# An antibody Fv against a DUF503 protein

The target was a DUF503 domain-containing protein from Selenomonadales, possibly a single domain of the full protein.

Target sequence: MFVAVCIIDLFLPGAGSLKGKRQILKSIIERIKARTNASVAETDAQDLWQRAVIAVAMVSGDKALLERQISIIRRIVEDNAEVEQVDFTVEYL

Starting Fv: VH: EVQLVQSGAEVKKPGASVKVSCKASGYKFTMYQMHWVRQAPGQGLEWIGGINPVRGTEYYRRKFQGRVTMTADTSTSTVYMELSSLRSEDTAVYYCAREAVDDESGLWYIAYWGQGTLVTVSS VL: DVQVTQSPSSLSASVGDRVTITCRSSQSLLSSGGSNYLSWYLHKPGKAPQLLIYDASKRASGVPDRFSGSGSGTDFTLTISSLQPEDFATYYCLQNRDERYTFGQGTKVEIK

In silico complex, binder last:
């Protein structure tokens, strides 16, 4: 059994309100959920307009399938024009 | 080997509903999105929608919103598409199709297809 | 919604001909990472569609090297360098940038 946690640190240069930030993050979270079996949540910086930390947790008996899902998550974040990736870390438990 | 095996041909009257099944094998069913695509006689391919088979999250082409429902049964590795309020223009071959993902880039694309199911809607 | 338009709608060709089909998108399909959300499919009556090209230019496994894809952003091309008897079919581009996918209207390649 393999468990992976992605910690994604984001800068949102165009966010002008907490509501605007939440709409951007909702889109990212829903796209991740649509294409993976991950559990996803904002876990830090909730009171900041231009920063966000998203945690993504996944489990599989096949490490290669986890790596594929991590690649999907990286693509979703990279393709979002409203965010910049400050950091993307993966930890296996 | 990835295989998608669909249910058999259906003949329906206008106003009825049809439910087409797509049984998957040869891969981890829960790890890939499934799509439905149709082709009416004399027409091109038309994307209907997609579903995450574990979460049940679905997206539909806007013209089908309200008439189509996609579901998945993880215990049987089967995806279903139900189309209601059938019209003659819904006569088509319906395909299920599975996504693949490029390991290096993370890019997704439709790669594997079922054999197709003919649905005929006639008065 | 993103729309894609193919050209031509149909063409007649002989075995050995070079065939070029274009696909134009209403919005850019280029990602910030350099990938394009554009695929090409071959479809024959009575058969399931077959993937030819993904990421605008990457050939799917088992697809002959006479098939090539090019373009980026909004303008894409599928080229068949030397048409074979089994290549008479209808060809479709597909955009999948967002959650709602769109096929082009198709290009029918017929024997002359």

The site lay mainly on two helical stretches of the target, R31 to R35 and L65 to D79, and on its T36 to A38 loop. Numbering is sequential along each chain and follows no antibody scheme. All structures were modeled, and all binding outcomes were predicted rather than measured.

## CDR-H3 and the CDR1 loops

The first mutant was heavy-chain W108Y + light-chain G33Y. The tryptophan had rested against target R35, I72, R75 and I76, while the glycine grazed target E78. The pair came out far behind the start in the prediction and could not be placed reliably. A smaller ring may have bridged the two helices poorly, though neither mutation was tested alone.

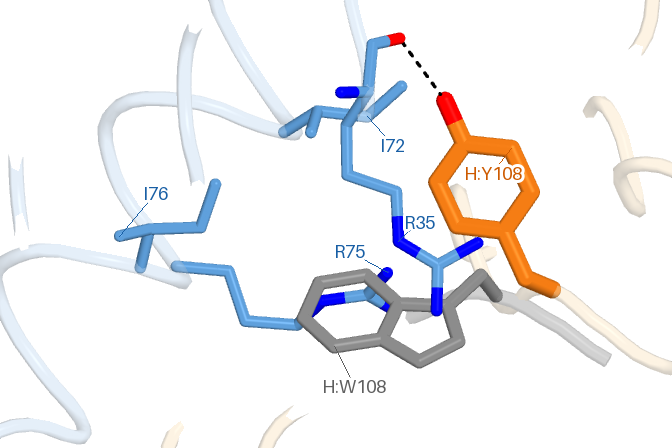
Heavy-chain W108Y, with the old side chain gray, the new one orange and target R35, I72, R75 and I76 blue. Dashes in these pictures mark polar contacts in a single prediction; some don't hold up in repeat predictions, and the text doesn't count them.

Heavy-chain M31F + light-chain G33R changed the same glycine and a methionine lying against target L65 and Q69. A predicted gain made this the running best. The phenylalanine kept both contacts and added target N37, while the arginine formed a salt bridge with target E78. Broader packing, charge pairing or both could have helped.

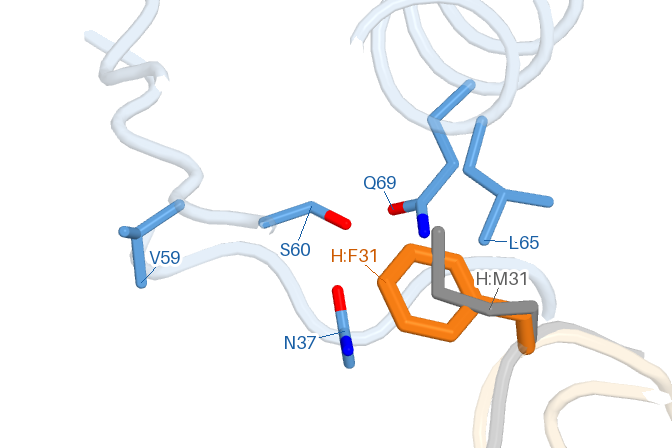
Heavy-chain M31F near target N37, L65 and Q69.

Heavy-chain V54P+D103K replaced a valine touching target N37 and an aspartate that paired with target R68 and made a backbone hydrogen bond to target S71. The predicted loss was large, and no dependable pose emerged. Lysine probably repelled the arginine, and proline may also have distorted CDR-H2.

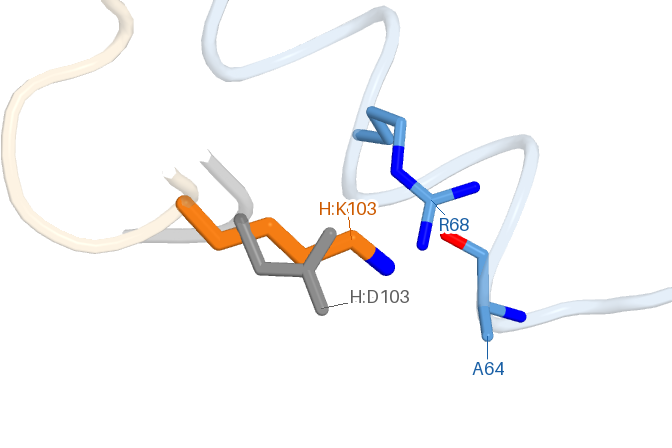
Heavy-chain D103K, laid onto the earlier pose, beside target A64 and R68.

## Polar contacts on both chains

Heavy-chain N52I removed an asparagine that touched target A34 and hydrogen-bonded to the backbone of target K33, A34 and T36. The prediction was essentially unchanged, and the mutation was not kept. Isoleucine packed against target A34 and R35, and its neighbors found new contacts, perhaps offsetting the lost bonds.

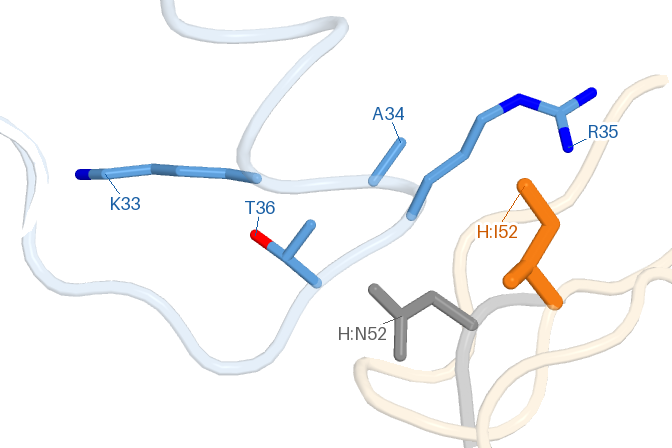
Heavy-chain N52I beside target K33 to T36.

Light-chain Y37K replaced a tyrosine that leaned on target R75 and hydrogen-bonded to it and to target D79. This mutant came out level in the prediction and was set aside. The lysine's salt bridge to target D79 apparently made an even trade.

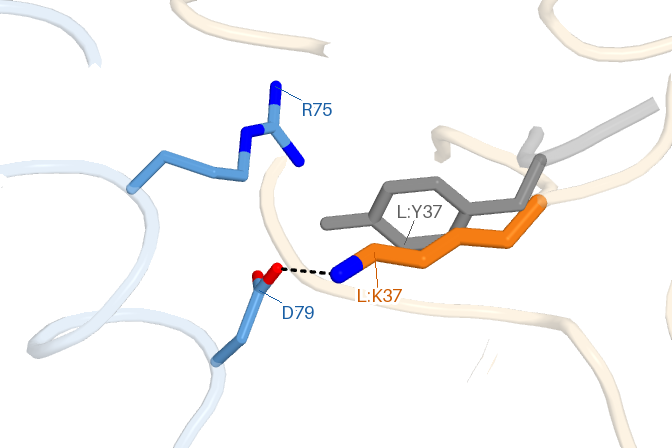
Light-chain Y37K with target R75 and D79.

Heavy-chain Q33R + light-chain R33G altered a glutamine bonded to the backbone of target A34 and the arginine paired with target E78. It fell far behind in the prediction, with no trustworthy placement. Since the start had docked with that glycine, the likelier cause was a bulky new cation near target R35.

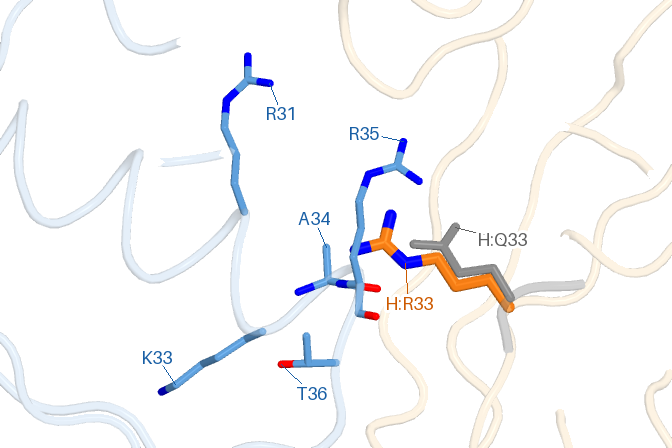
Heavy-chain Q33R, laid onto the earlier pose, near target R31, A34 and R35.

In heavy-chain Y59F+D103R, the old tyrosine had touched target A34 and the aspartate had paired with target R68. A large predicted loss followed, and the pose was uncertain. As with lysine, a positive charge facing that arginine was a plausible cause, though the second mutation may have contributed.

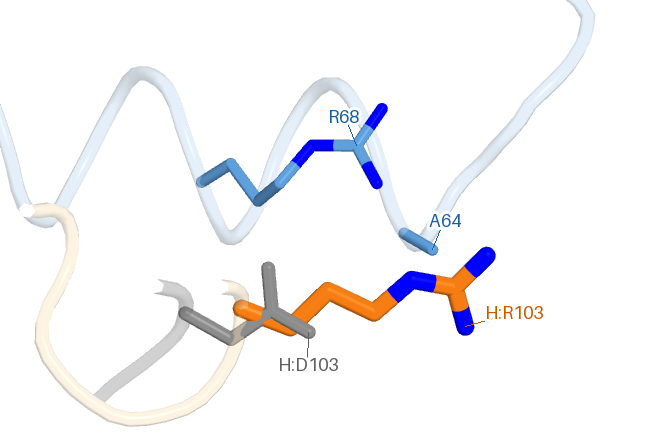
Heavy-chain D103R beside target A64 and R68.

## Around target L65

Heavy-chain K28S+E58T shortened a lysine resting on target L65 and a glutamate with no lasting target contact. The mutant came out ahead in the prediction and became the running best. Serine only brushed that leucine and threonine made no steady contact, so the contacts did not explain the gain.

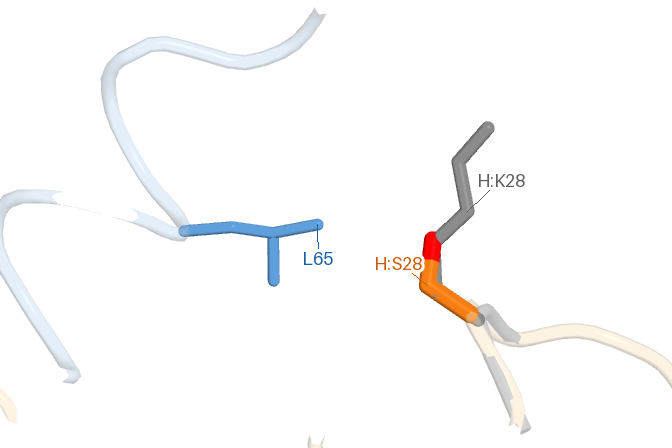
Heavy-chain K28S next to target L65.

Heavy-chain S28T+V101L enlarged that serine and a valine seated against target R68 and I72. The result was a large predicted loss. Threonine packed against target L65 and leucine kept the valine's partners, while light-chain R97 lost a backbone hydrogen bond to target R31. Extra bulk may have shifted the fit, but the contacts gave little explanation.

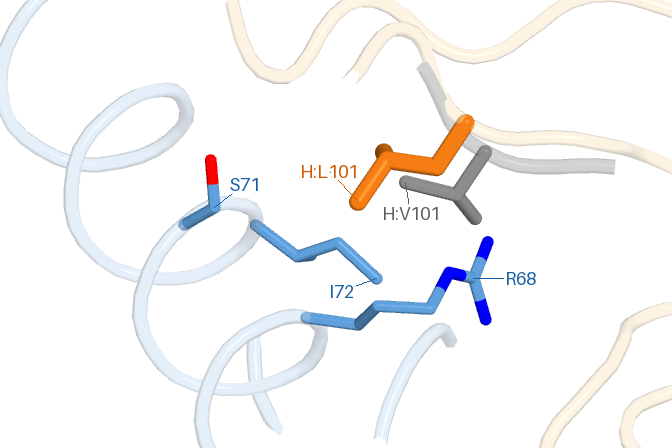
Heavy-chain V101L with target R68, S71 and I72.

Heavy-chain F31D exchanged the ring covering target N37, L65 and Q69 for a short acid. It came out behind in the prediction. Aspartate reached only the leucine, suggesting that this patch suited a large nonpolar side chain better than a charge that is costly to desolvate.

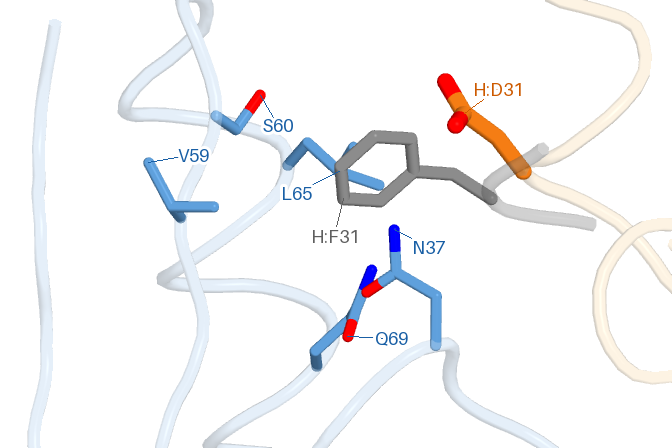
Heavy-chain F31D near target N37, L65 and Q69.

## The CDR3 loops and the edge of CDR-H2

Heavy-chain L107S+W108F changed a leucine lying on target R75 and the tryptophan spanning both helices. The prediction put it far behind the running best. Serine hydrogen-bonded to target R75, but phenylalanine retained only target R35, and heavy-chain S105 lost its backbone bond to target R75. Uncovering target I72 and I76 probably contributed.

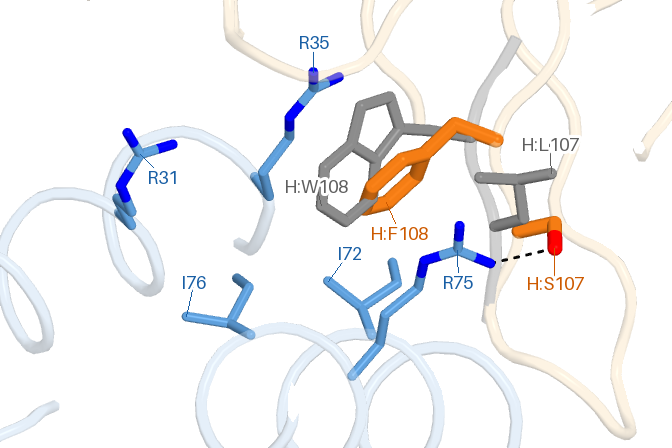
Heavy-chain L107S+W108F with target R35, I72, R75 and I76.

Heavy-chain Y59I replaced a tyrosine that by then only skimmed target A34. The prediction hardly moved, and the tyrosine stayed. Isoleucine made no steady target contact, consistent with a peripheral position.

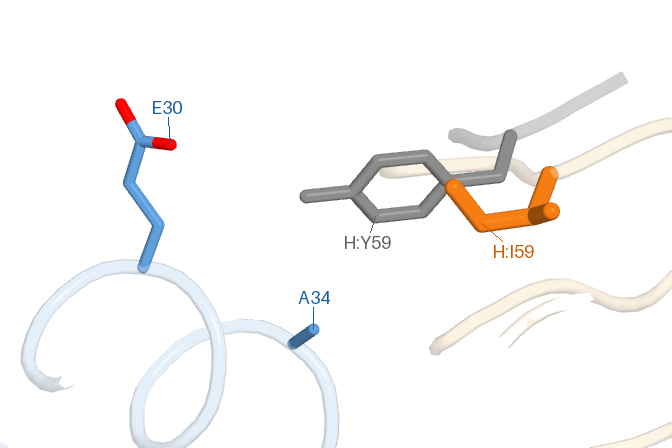
Heavy-chain Y59I near target E30 and A34.

Heavy-chain G106S + light-chain Y101L altered a glycine lightly touching target S71, I72 and R75, and a tyrosine hydrogen-bonded to target R35. This brought a large predicted loss. Serine pressed against target S71, leucine had no stable partner, and the salt bridge from heavy-chain D103 to target R68 disappeared. Either a displaced CDR-H3 or the missing tyrosine bond could have been responsible.

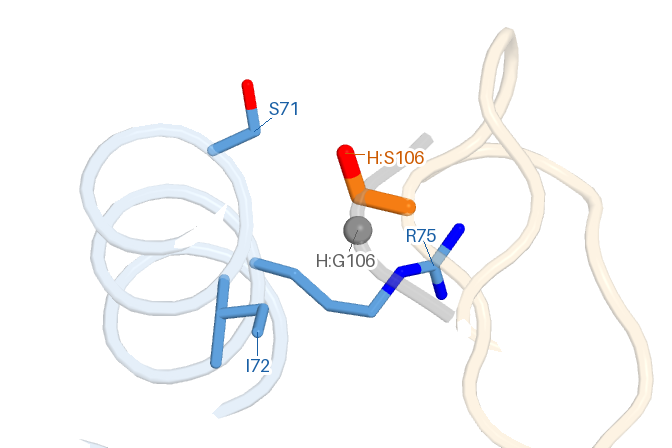
Heavy-chain G106S beside target S71, I72 and R75.

## CDR-L1 and target D79

Light-chain Y37R replaced the tyrosine hydrogen-bonded to target R75 and D79, which by then also rested on the aspartate. It came out ahead in the prediction and was carried forward. Arginine formed a salt bridge with target D79 despite lying near the like-charged target R75, to which light-chain S31 and S32 gained hydrogen bonds. Some contacts with target E78 were lost. Lysine had made the same bridge in an earlier background without benefit, so arginine's broader hydrogen-bonding group or the rearranged loop may have mattered more than charge alone.

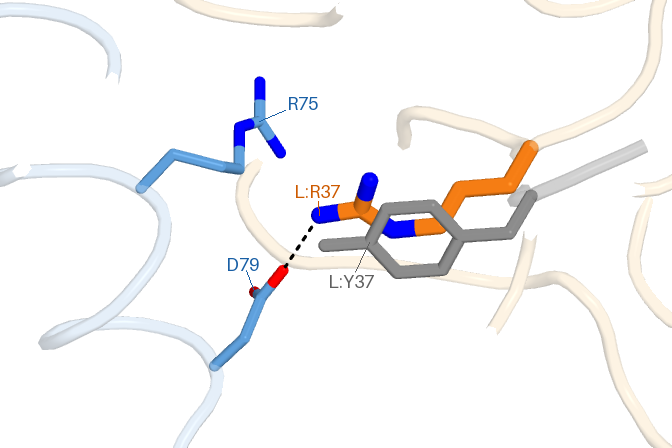
Light-chain Y37R with target R75 and D79.

## CDR-H2 and the tip of CDR-H3

Heavy-chain T57V swapped a hydroxyl for a methyl on a residue touching target A34. The outcome was a predicted loss. Valine kept that contact, while hydrogen bonds to target S71 and R75 dropped away elsewhere. Local packing offered no clear reason.

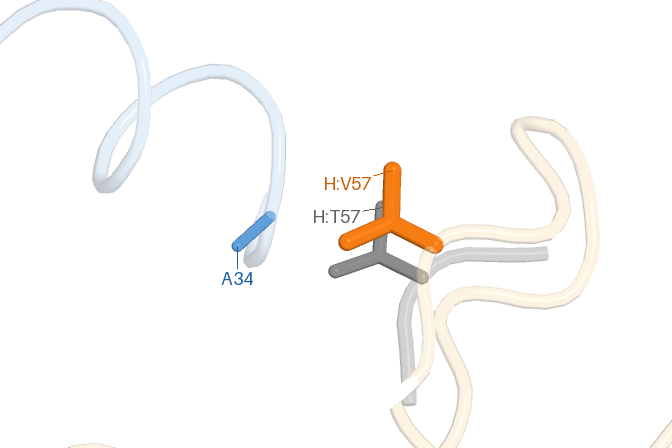
Heavy-chain T57V next to target A34.

Heavy-chain N52E+L107Y changed the asparagine bonded to the backbone of target K33, A34 and T36, and the leucine on target R75. It landed far behind in the prediction, without a convincing pose. Neutral isoleucine had been tolerated in place of the asparagine, so a negative charge near backbone carbonyls seemed a likelier problem than lost hydrogen bonds. The larger tyrosine might also have interfered.

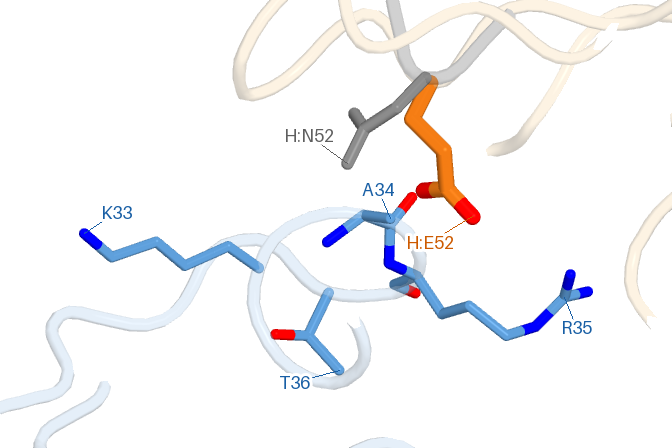
Heavy-chain N52E, laid onto the earlier pose, beside target K33 to T36.

Heavy-chain S105W+W108Y replaced a serine whose backbone bonded to target R75 and the tryptophan on target R35, I72 and I76. The predicted loss was again large, and the complex had no reliable arrangement. This fitted a need for the tryptophan's broad ring in its original place, although every replacement of it had come with a second mutation.

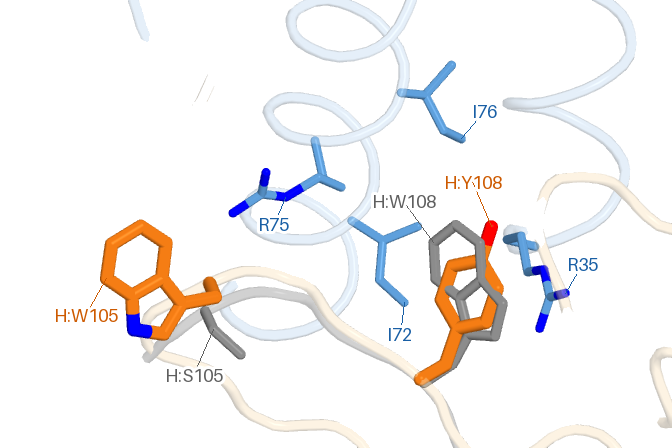
Heavy-chain S105W+W108Y with target R35, I72, R75 and I76.

## The whole interface

The overall best combined heavy-chain K28S+M31F+E58T with light-chain G33R+Y37R. It came out far ahead of the start in the prediction, and its modeled interface was moderately confident.

Final Fv: VH: EVQLVQSGAEVKKPGASVKVSCKASGYSFTFYQMHWVRQAPGQGLEWIGGINPVRGTTYYRRKFQGRVTMTADTSTSTVYMELSSLRSEDTAVYYCAREAVDDESGLWYIAYWGQGTLVTVSS VL: DVQVTQSPSSLSASVGDRVTITCRSSQSLLSSRGSNRLSWYLHKPGKAPQLLIYDASKRASGVPDRFSGSGSGTDFTLTISSLQPEDFATYYCLQNRDERYTFGQGTKVEIK

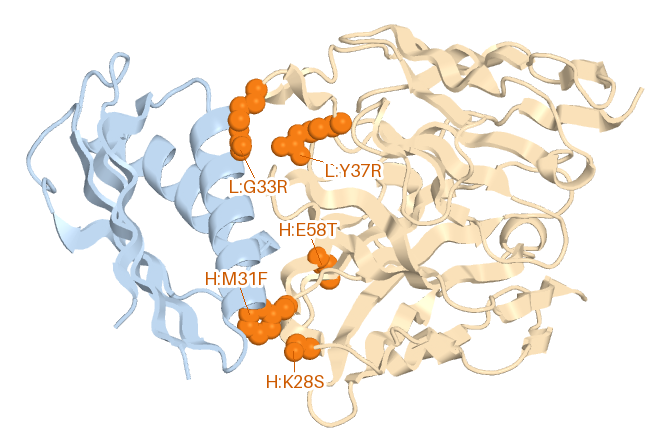
The final complex, with the target pale blue, the binder pale orange and side chains that differ from the start as orange spheres.

The predictions favored a nonpolar center bordered by matched charges. Heavy-chain W108 spanned the helices, compact heavy-chain V101 sat on target R68 and I72, and aromatic heavy-chain F31 covered the patch around target L65. Acids at heavy-chain E99, heavy-chain D103 and light-chain E99 met target R35, R68 and R31, respectively, while light-chain R33 and R37 met target E78 and D79. Near target A34, heavy-chain positions 52 and 59 tolerated isoleucine, but heavy-chain position 57 did better with threonine than valine.

The predictions disfavored an acid at heavy-chain position 31. Less certainly, because the evidence came from paired mutations, they argued against positive charge at heavy-chain 33 or 103, an acid at heavy-chain 52, extra bulk at heavy-chain 101 or 106, loss of light-chain Y101, and a smaller ring at heavy-chain 108.